Interviewer: An arginine on a loop of UmuD, a subunit of DNA polymerase V, meets both chains of this antibody Fv.

The target is: MPVRFYDTGVPCGFPSPAQDYLEQRLSLDDICIRHPESTYLVRAEGQSMQDAGILDGDLLVVECFYRAQHGDIVIATVDGEFTCKRLQLLPRPMLLPANPAFAPIPLGDDIETVIFGVVRHAIHTL

The starting binder is: VH: EVQLVESGGGLVQPGGSLRLSCAASGFTFSDYYMNWVRQAPGKGLEWVGQIENKANSYTTHYAESVKGRFTISRDDSKNSLYLQMNSLKTEDTAVYYCARLFSEDPSEKEYWGQGTTVTVSS VL: DIVMTQTPLSLSVTPGQPASISCKSSQSPRLKNIGFPANWVLQKPGQSPQRLIYENSKRDSGVPDRFSGSGSGTDFTLKISRVEAEDVGVYYCMQPGIDITFGQGTKLEIK

How does the binder sit?

Designer: That arginine, Arg92, lies between VH and CDR-L3, while CDR-L1 pairs with the target strand from Thr113 to Ile115. Binder residues carry VH or VL, the others are the target's, and numbering is sequential along each chain. All structures and binding changes here are computed predictions, not measurements.

Interviewer: The first mutant changes VH serine 103 to glycine and VL isoleucine 98 to leucine. The serine has no stable contact, and the isoleucine rests on Arg92 and Pro93. Is complex formation favoured or disfavoured?

Designer: Favoured, in the prediction, so this becomes the incumbent, the design that mutations build on. VL Leu98 keeps Pro93 and makes a backbone hydrogen bond to Arg92, while VH Gly103 grazes Pro91. VH Pro106 now meets Leu90, and VL Asp99 forms a salt bridge with Arg92. The loops may settle better, but neither mutation can be credited alone.

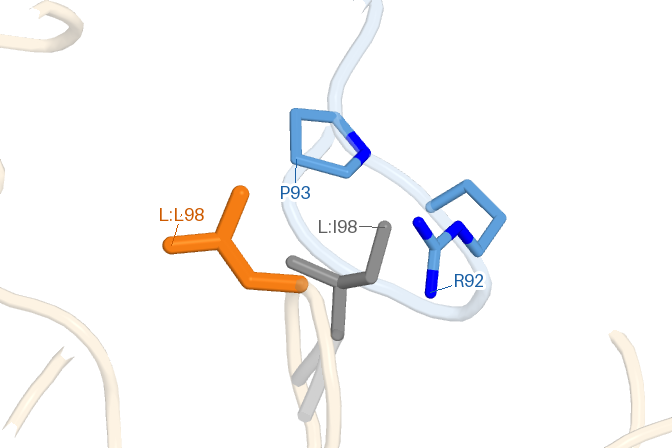
VL isoleucine 98 to leucine beside Arg92 and Pro93, with the old side chain gray, the new one orange and target residues blue. Dashes in these pictures mark polar contacts in a single prediction; the discussion ignores those that don't recur across predictions.

Interviewer: Take VH tyrosine 33 to leucine with VL lysine 32 to phenylalanine. The tyrosine touches Pro91 and Arg92. The lysine bridges to Glu112, touches Val114 and pairs backbones with Thr113 and Ile115. Gain, loss, or wash?

Designer: A large predicted loss, with no reliable bound structure. Removing either the tyrosine ring or the lysine charge could contribute.

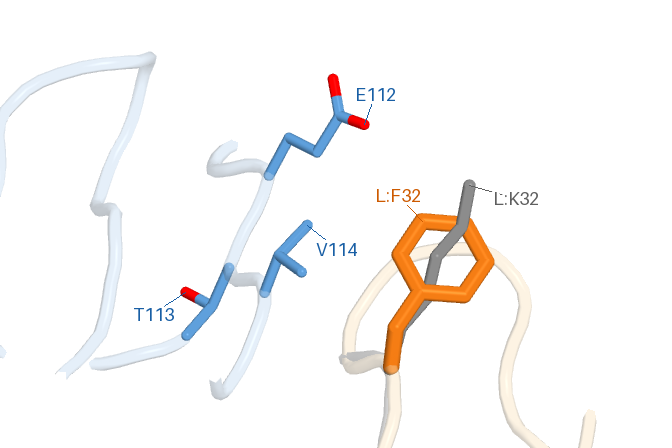
VL lysine 32 to phenylalanine beside Glu112, Thr113 and Val114.

Interviewer: VL Asn33 pairs backbones with Ala68, lies against Ile115 and hydrogen-bonds to that residue's backbone. Would VL asparagine 33 to tryptophan hurt binding?

Designer: Yes, it's predicted to hurt badly, and the binder's placement becomes uncertain. Tryptophan probably cannot reproduce the small amide's bond to the strand.

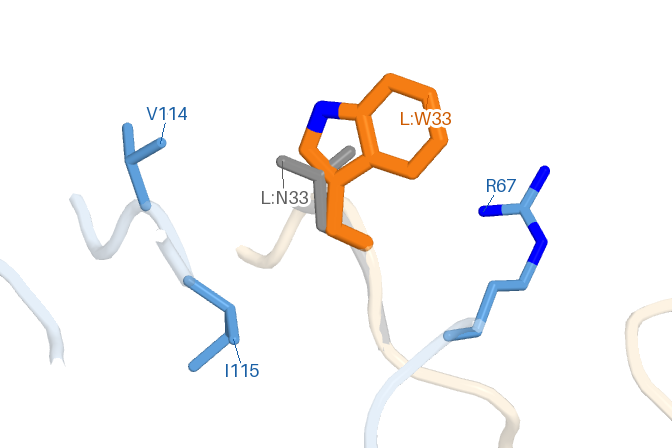
VL asparagine 33 to tryptophan near Arg67, Val114 and Ile115.

Interviewer: What happens to affinity with VL proline 37 to tryptophan and VL leucine 98 to tyrosine? The proline touches Leu90, and the leucine meets Arg92 and Pro93.

Designer: Predicted affinity falls sharply. There is no dependable pose to inspect, though one or both large rings may crowd this target loop.

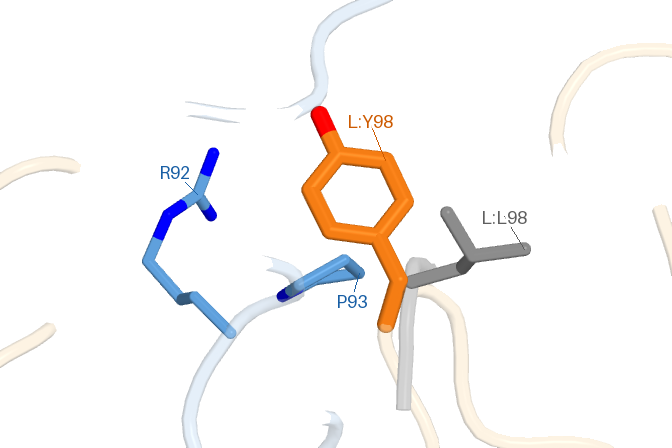
VL leucine 98 to tyrosine beside Arg92 and Pro93.

Interviewer: VL Gly35 makes a backbone hydrogen bond with Ala68. Does VL glycine 35 to aspartate favour or disfavour the complex?

Designer: It strongly favours the modelled complex and joins the incumbent. The aspartate keeps the backbone bond and adds a side chain against Arg67. A negative charge beside that positive residue plausibly helps too.

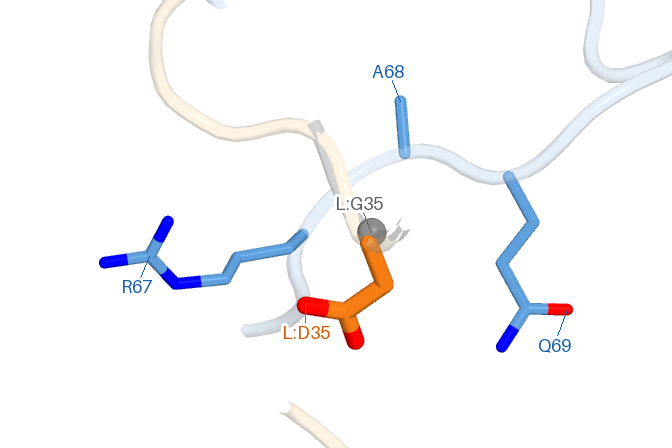
VL glycine 35 to aspartate beside Arg67, Ala68 and Gln69.

Interviewer: Consider VH phenylalanine 102 to tryptophan with VL aspartate 35 to glycine. The phenylalanine covers Leu90 and Pro91, and the aspartate meets Arg67 and Ala68. Gain, loss, or wash?

Designer: A predicted loss. The tryptophan touches only Leu90 and the glycine gives up Arg67, although VH Glu52 gains a salt bridge to Arg92. Undoing the helpful aspartate is a likely cause, and the tryptophan's own effect is unclear.

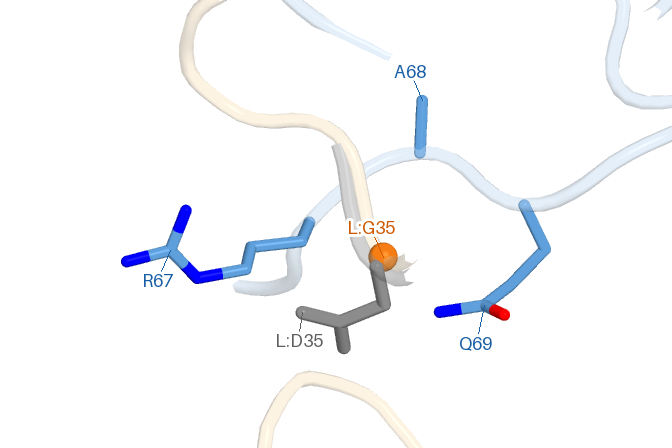
VL aspartate 35 to glycine beside Arg67, Ala68 and Gln69.

Interviewer: VL Leu31 nestles against Pro93 and Leu107. Would VL leucine 31 to arginine hurt how the binder sticks?

Designer: Yes, it's expected to hurt severely, and no convincing complex emerges. Those nonpolar neighbours probably make a poor home for a long, charged side chain.

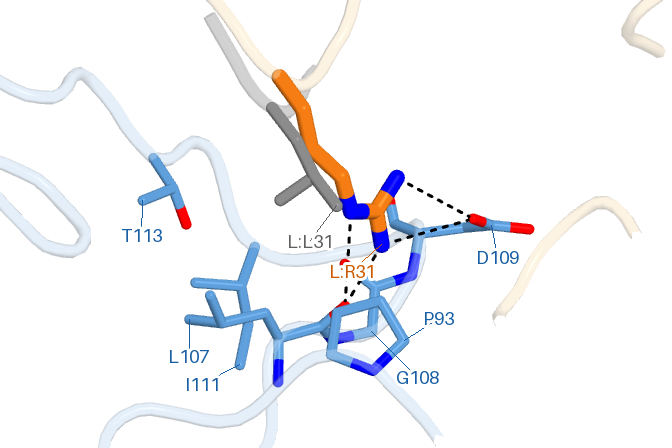
VL leucine 31 to arginine among Pro93, Leu107, Asp109, Ile111 and Thr113.

Interviewer: VH Pro106 leans on Leu90. What happens to affinity with VH proline 106 to valine?

Designer: Computed affinity holds about steady, so the incumbent keeps its proline. Valine touches Leu90 as well, suggesting that either small nonpolar side chain can serve.

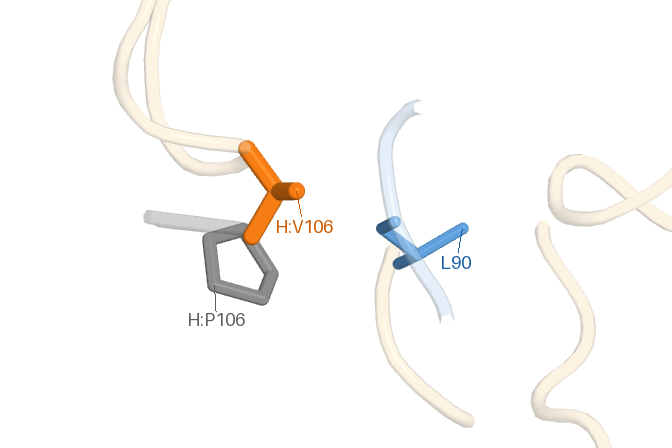
VH proline 106 to valine beside Leu90.

Interviewer: VH Glu52 only brushes Arg92 in the incumbent. Is binding favoured or disfavoured by VH glutamate 52 to arginine?

Designer: Strongly disfavoured, by prediction. The new arginine finds no lasting contact, and VL Asp99 loses its salt bridge to Arg92, though VL Pro37 gains contact with Leu90. Reversing the charge likely upsets the acidic surroundings of Arg92, so even a light contact can matter.

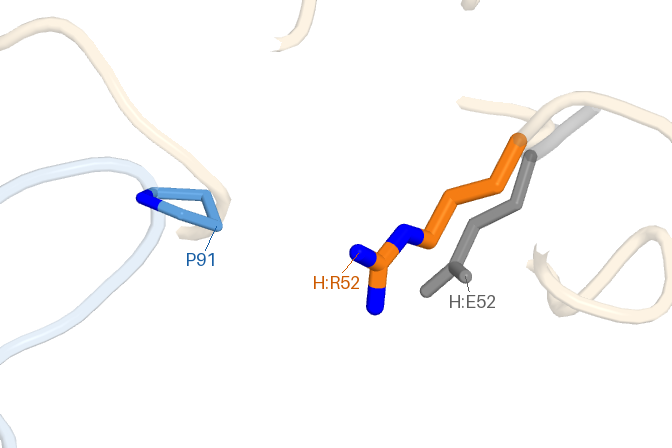
VH glutamate 52 to arginine near Pro91, with the old binder laid onto the new pose.

Interviewer: Now pair VH glutamate 52 to tyrosine, at the fringe of Arg92, with VL leucine 31 to serine, where the leucine meets Pro93 and Leu107. Gain, loss, or wash?

Designer: A heavy predicted loss, without a trustworthy pose. The mutant removes both an acid and a hydrophobic contact, and their shares cannot be separated.

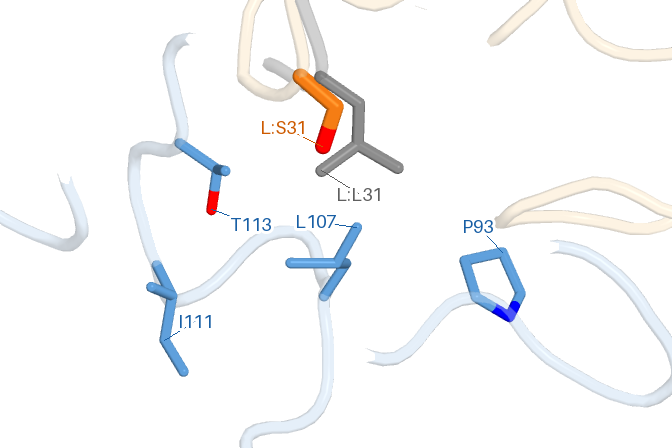
VL leucine 31 to serine among Pro93, Leu107, Ile111 and Thr113.

Interviewer: Would VL phenylalanine 36 to tyrosine with VL aspartate 99 to tryptophan hurt? The phenylalanine rests on Leu89. The aspartate bridges to Arg92 but sits near the like-charged Asp109.

Designer: Yes, it's predicted to hurt greatly. The tyrosine leaves Leu89, and the tryptophan trades the salt bridge for contact with Pro93. VL Arg30 loses its bridge to Asp109 and its bonds to the Leu107 and Gly108 backbones. New contacts, including a VH Glu52 bridge to Arg92, apparently fail to compensate.

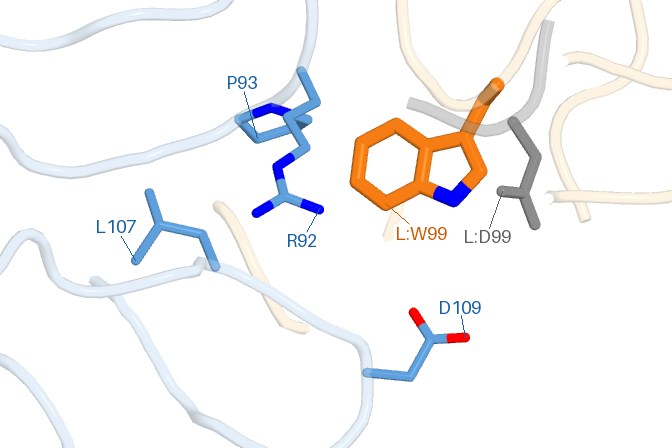
VL aspartate 99 to tryptophan near Arg92, Pro93, Leu107 and Asp109.

Interviewer: What happens to affinity when VL asparagine 33 to tryptophan comes with VL leucine 98 to isoleucine? The asparagine holds Ala68 and Ile115, the leucine Arg92 and Pro93.

Designer: Modelled affinity falls. Here the tryptophan is accommodated, keeping the Ala68 bond and lying against Arg67, but it abandons Ile115. The isoleucine keeps only Pro93, and VL Lys32 slips off Val114. A looser hold on the strand may be part of the cost.

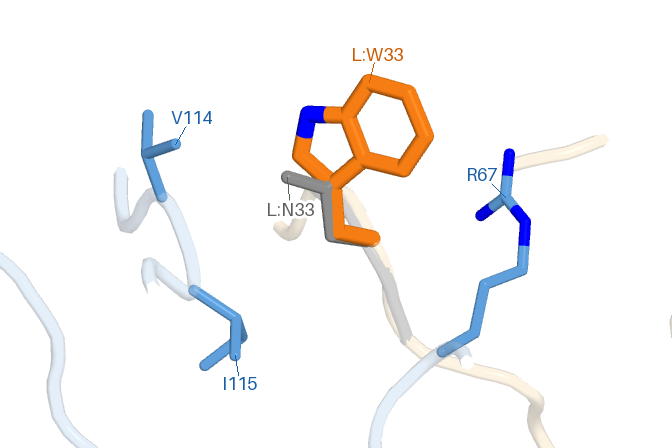
VL asparagine 33 to tryptophan near Arg67, Val114 and Ile115.

Interviewer: Do VH phenylalanine 102 to isoleucine and VL leucine 31 to isoleucine together favour or disfavour the complex? The phenylalanine touches Leu90 and Pro91, the leucine Pro93 and Leu107.

Designer: They are predicted to disfavour it strongly. Both isoleucines keep those partners, and VL Ile31 adds Thr113. Yet VH Pro106 loses Leu90, and VL Ile34 loses Leu87 and Leu89. Branching nearer the backbone, at either position, may displace neighbours even though the chemistry stays hydrophobic.

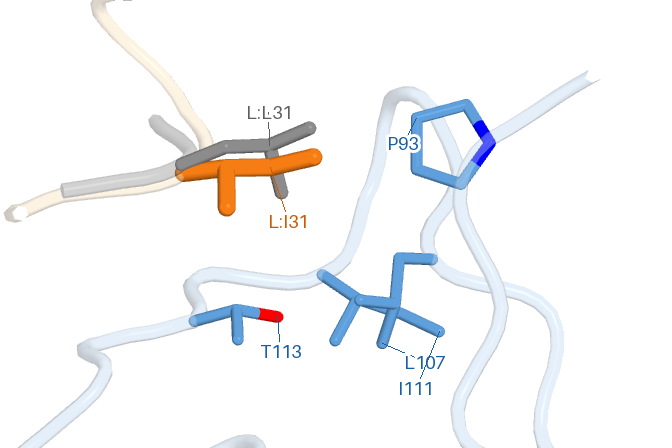
VL leucine 31 to isoleucine among Pro93, Leu107, Ile111 and Thr113.

Interviewer: VL Ile34 sits among Leu87, Leu89 and Ile115. A quick check on VL isoleucine 34 to tyrosine: gain, loss, or wash?

Designer: A large computed loss, with the docking left unresolved. A long ring with a polar tip probably fits this hydrophobic cluster poorly.

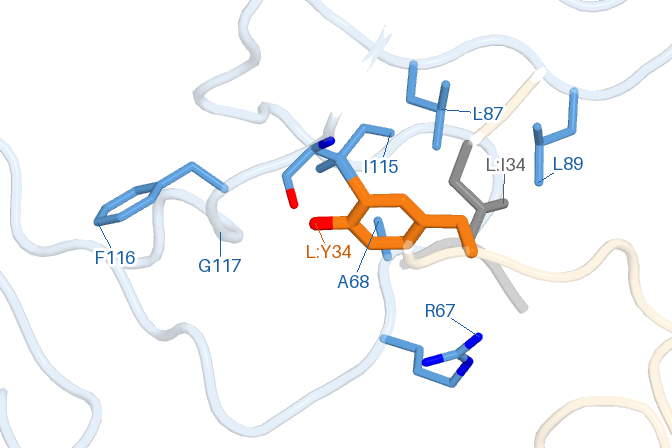
VL isoleucine 34 to tyrosine near Ala68, Leu87, Leu89 and Ile115.

Interviewer: Would VL alanine 38 to valine with VL leucine 98 to aspartate hurt? The alanine has no regular target contact. The leucine touches Pro93 and makes a backbone bond to Arg92.

Designer: No, it's predicted to help, and both mutations enter the incumbent. The aspartate keeps Pro93 and forms a salt bridge with Arg92, despite lying near Asp109. VL Lys32 loses its bridge to Glu112, which VL Arg30 now touches. The new charge pair is a plausible reason, but the valine, though still out of contact, could act indirectly.

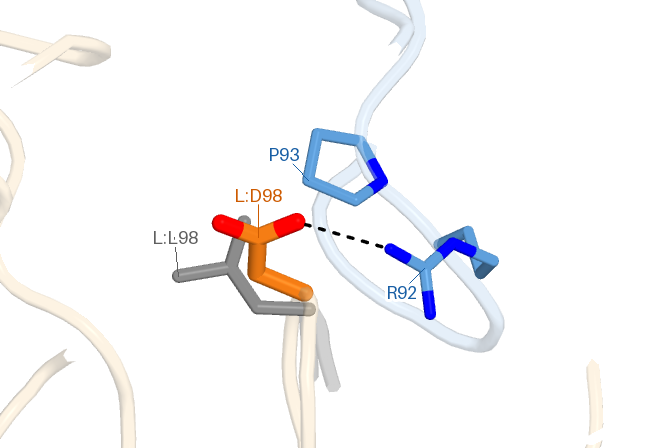
VL leucine 98 to aspartate beside Arg92 and Pro93.

Interviewer: VL Asp35 now forms a salt bridge with Arg67, besides resting on it and bonding to Ala68. What happens to affinity with VL aspartate 35 to proline?

Designer: Expected affinity falls steeply, and no pose is credible. Proline has neither the charge nor a backbone amide hydrogen, and its ring may distort the loop.

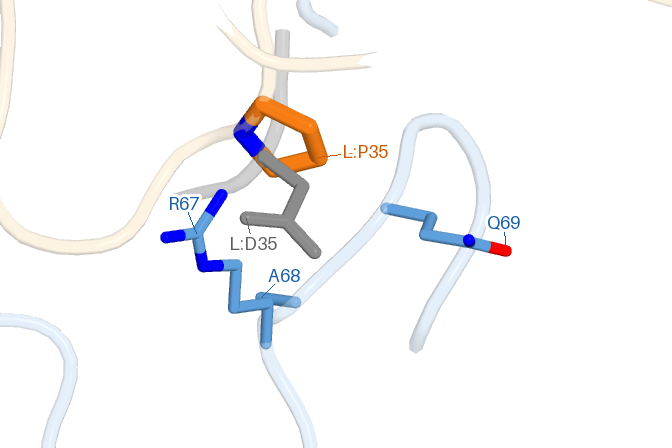
VL aspartate 35 to proline beside Arg67, Ala68 and Gln69.

Interviewer: Take VL isoleucine 34 to threonine with VL aspartate 35 to valine. The isoleucine meets Leu87, Leu89 and Ile115, the aspartate Arg67 and Ala68. Is the complex favoured or disfavoured?

Designer: Heavily disfavoured in the prediction. The threonine keeps only Leu89. The valine retains the Ala68 bond and touches Arg67 and Gln69, but cannot form a salt bridge. VL Gln27 and VL Thr74 reach Arg67, while VH Phe102 and VH Pro106 leave Leu90. Lost hydrophobic packing and lost charge could both contribute.

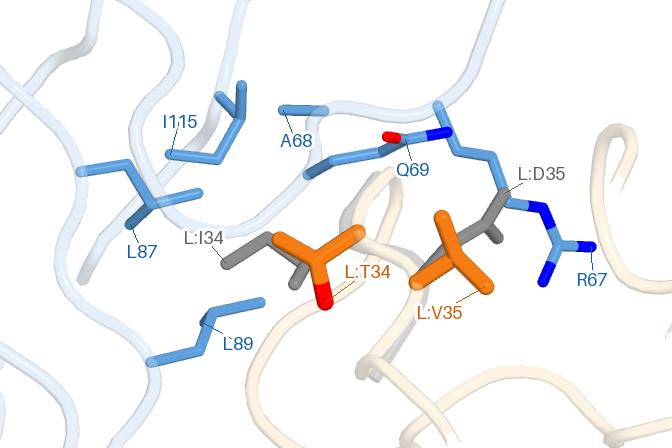
VL aspartate 35 to valine and VL isoleucine 34 to threonine near Arg67, Ala68, Gln69, Leu87, Leu89 and Ile115.

Interviewer: Which design ranks highest overall?

Designer: The one combining VH serine 103 to glycine, VL glycine 35 to aspartate, VL alanine 38 to valine and VL isoleucine 98 to aspartate, by way of leucine. Its predicted binding is far better than the start's, and its interface is modelled with confidence.

Its sequence is: VH: EVQLVESGGGLVQPGGSLRLSCAASGFTFSDYYMNWVRQAPGKGLEWVGQIENKANSYTTHYAESVKGRFTISRDDSKNSLYLQMNSLKTEDTAVYYCARLFGEDPSEKEYWGQGTTVTVSS VL: DIVMTQTPLSLSVTPGQPASISCKSSQSPRLKNIDFPVNWVLQKPGQSPQRLIYENSKRDSGVPDRFSGSGSGTDFTLKISRVEAEDVGVYYCMQPGDDITFGQGTKLEIK

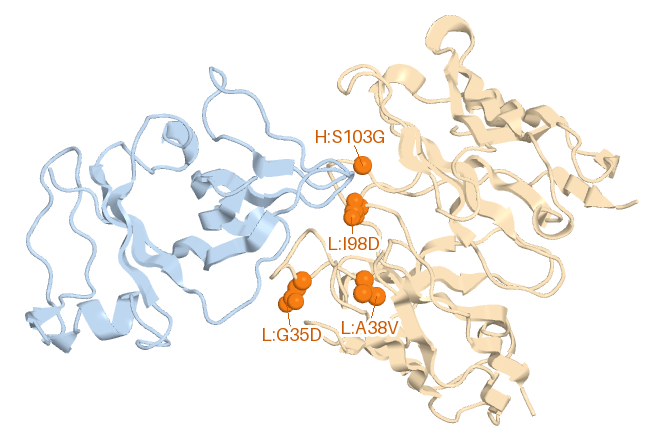
The whole complex, with the target pale blue, the binder pale orange and side chains that differ from the start as orange spheres.

Interviewer: What does this target want from a binder?

Designer: The predictions favour a CDR-L1 that pairs backbones with Thr113, Ile115 and Ala68, with the small amide of VL Asn33 bonding to the strand and VL Arg30 meeting Asp109. They favour closely fitting hydrophobic side chains: VL Leu31 against Pro93 and Leu107, VL Ile34 among Leu87, Leu89 and Ile115, VL Phe36 on Leu89, and VH Phe102 on Leu90. At VH 106, proline and valine do about equally well.

They also favour acids facing the target's arginines. The clearest case is VL Asp35 at Arg67, while VH Glu52, VL Asp98 and VL Asp99 gather around Arg92, supported by hydrogen bonds from VH Gln50 and VH His61.

They argue against arginine at VH 52 or VL 31, large aromatics at VL 33 or VL 34, and proline at VL 35. Preferences seen only in paired mutations are less certain, but they suggest caution even with swaps that preserve hydrophobic character.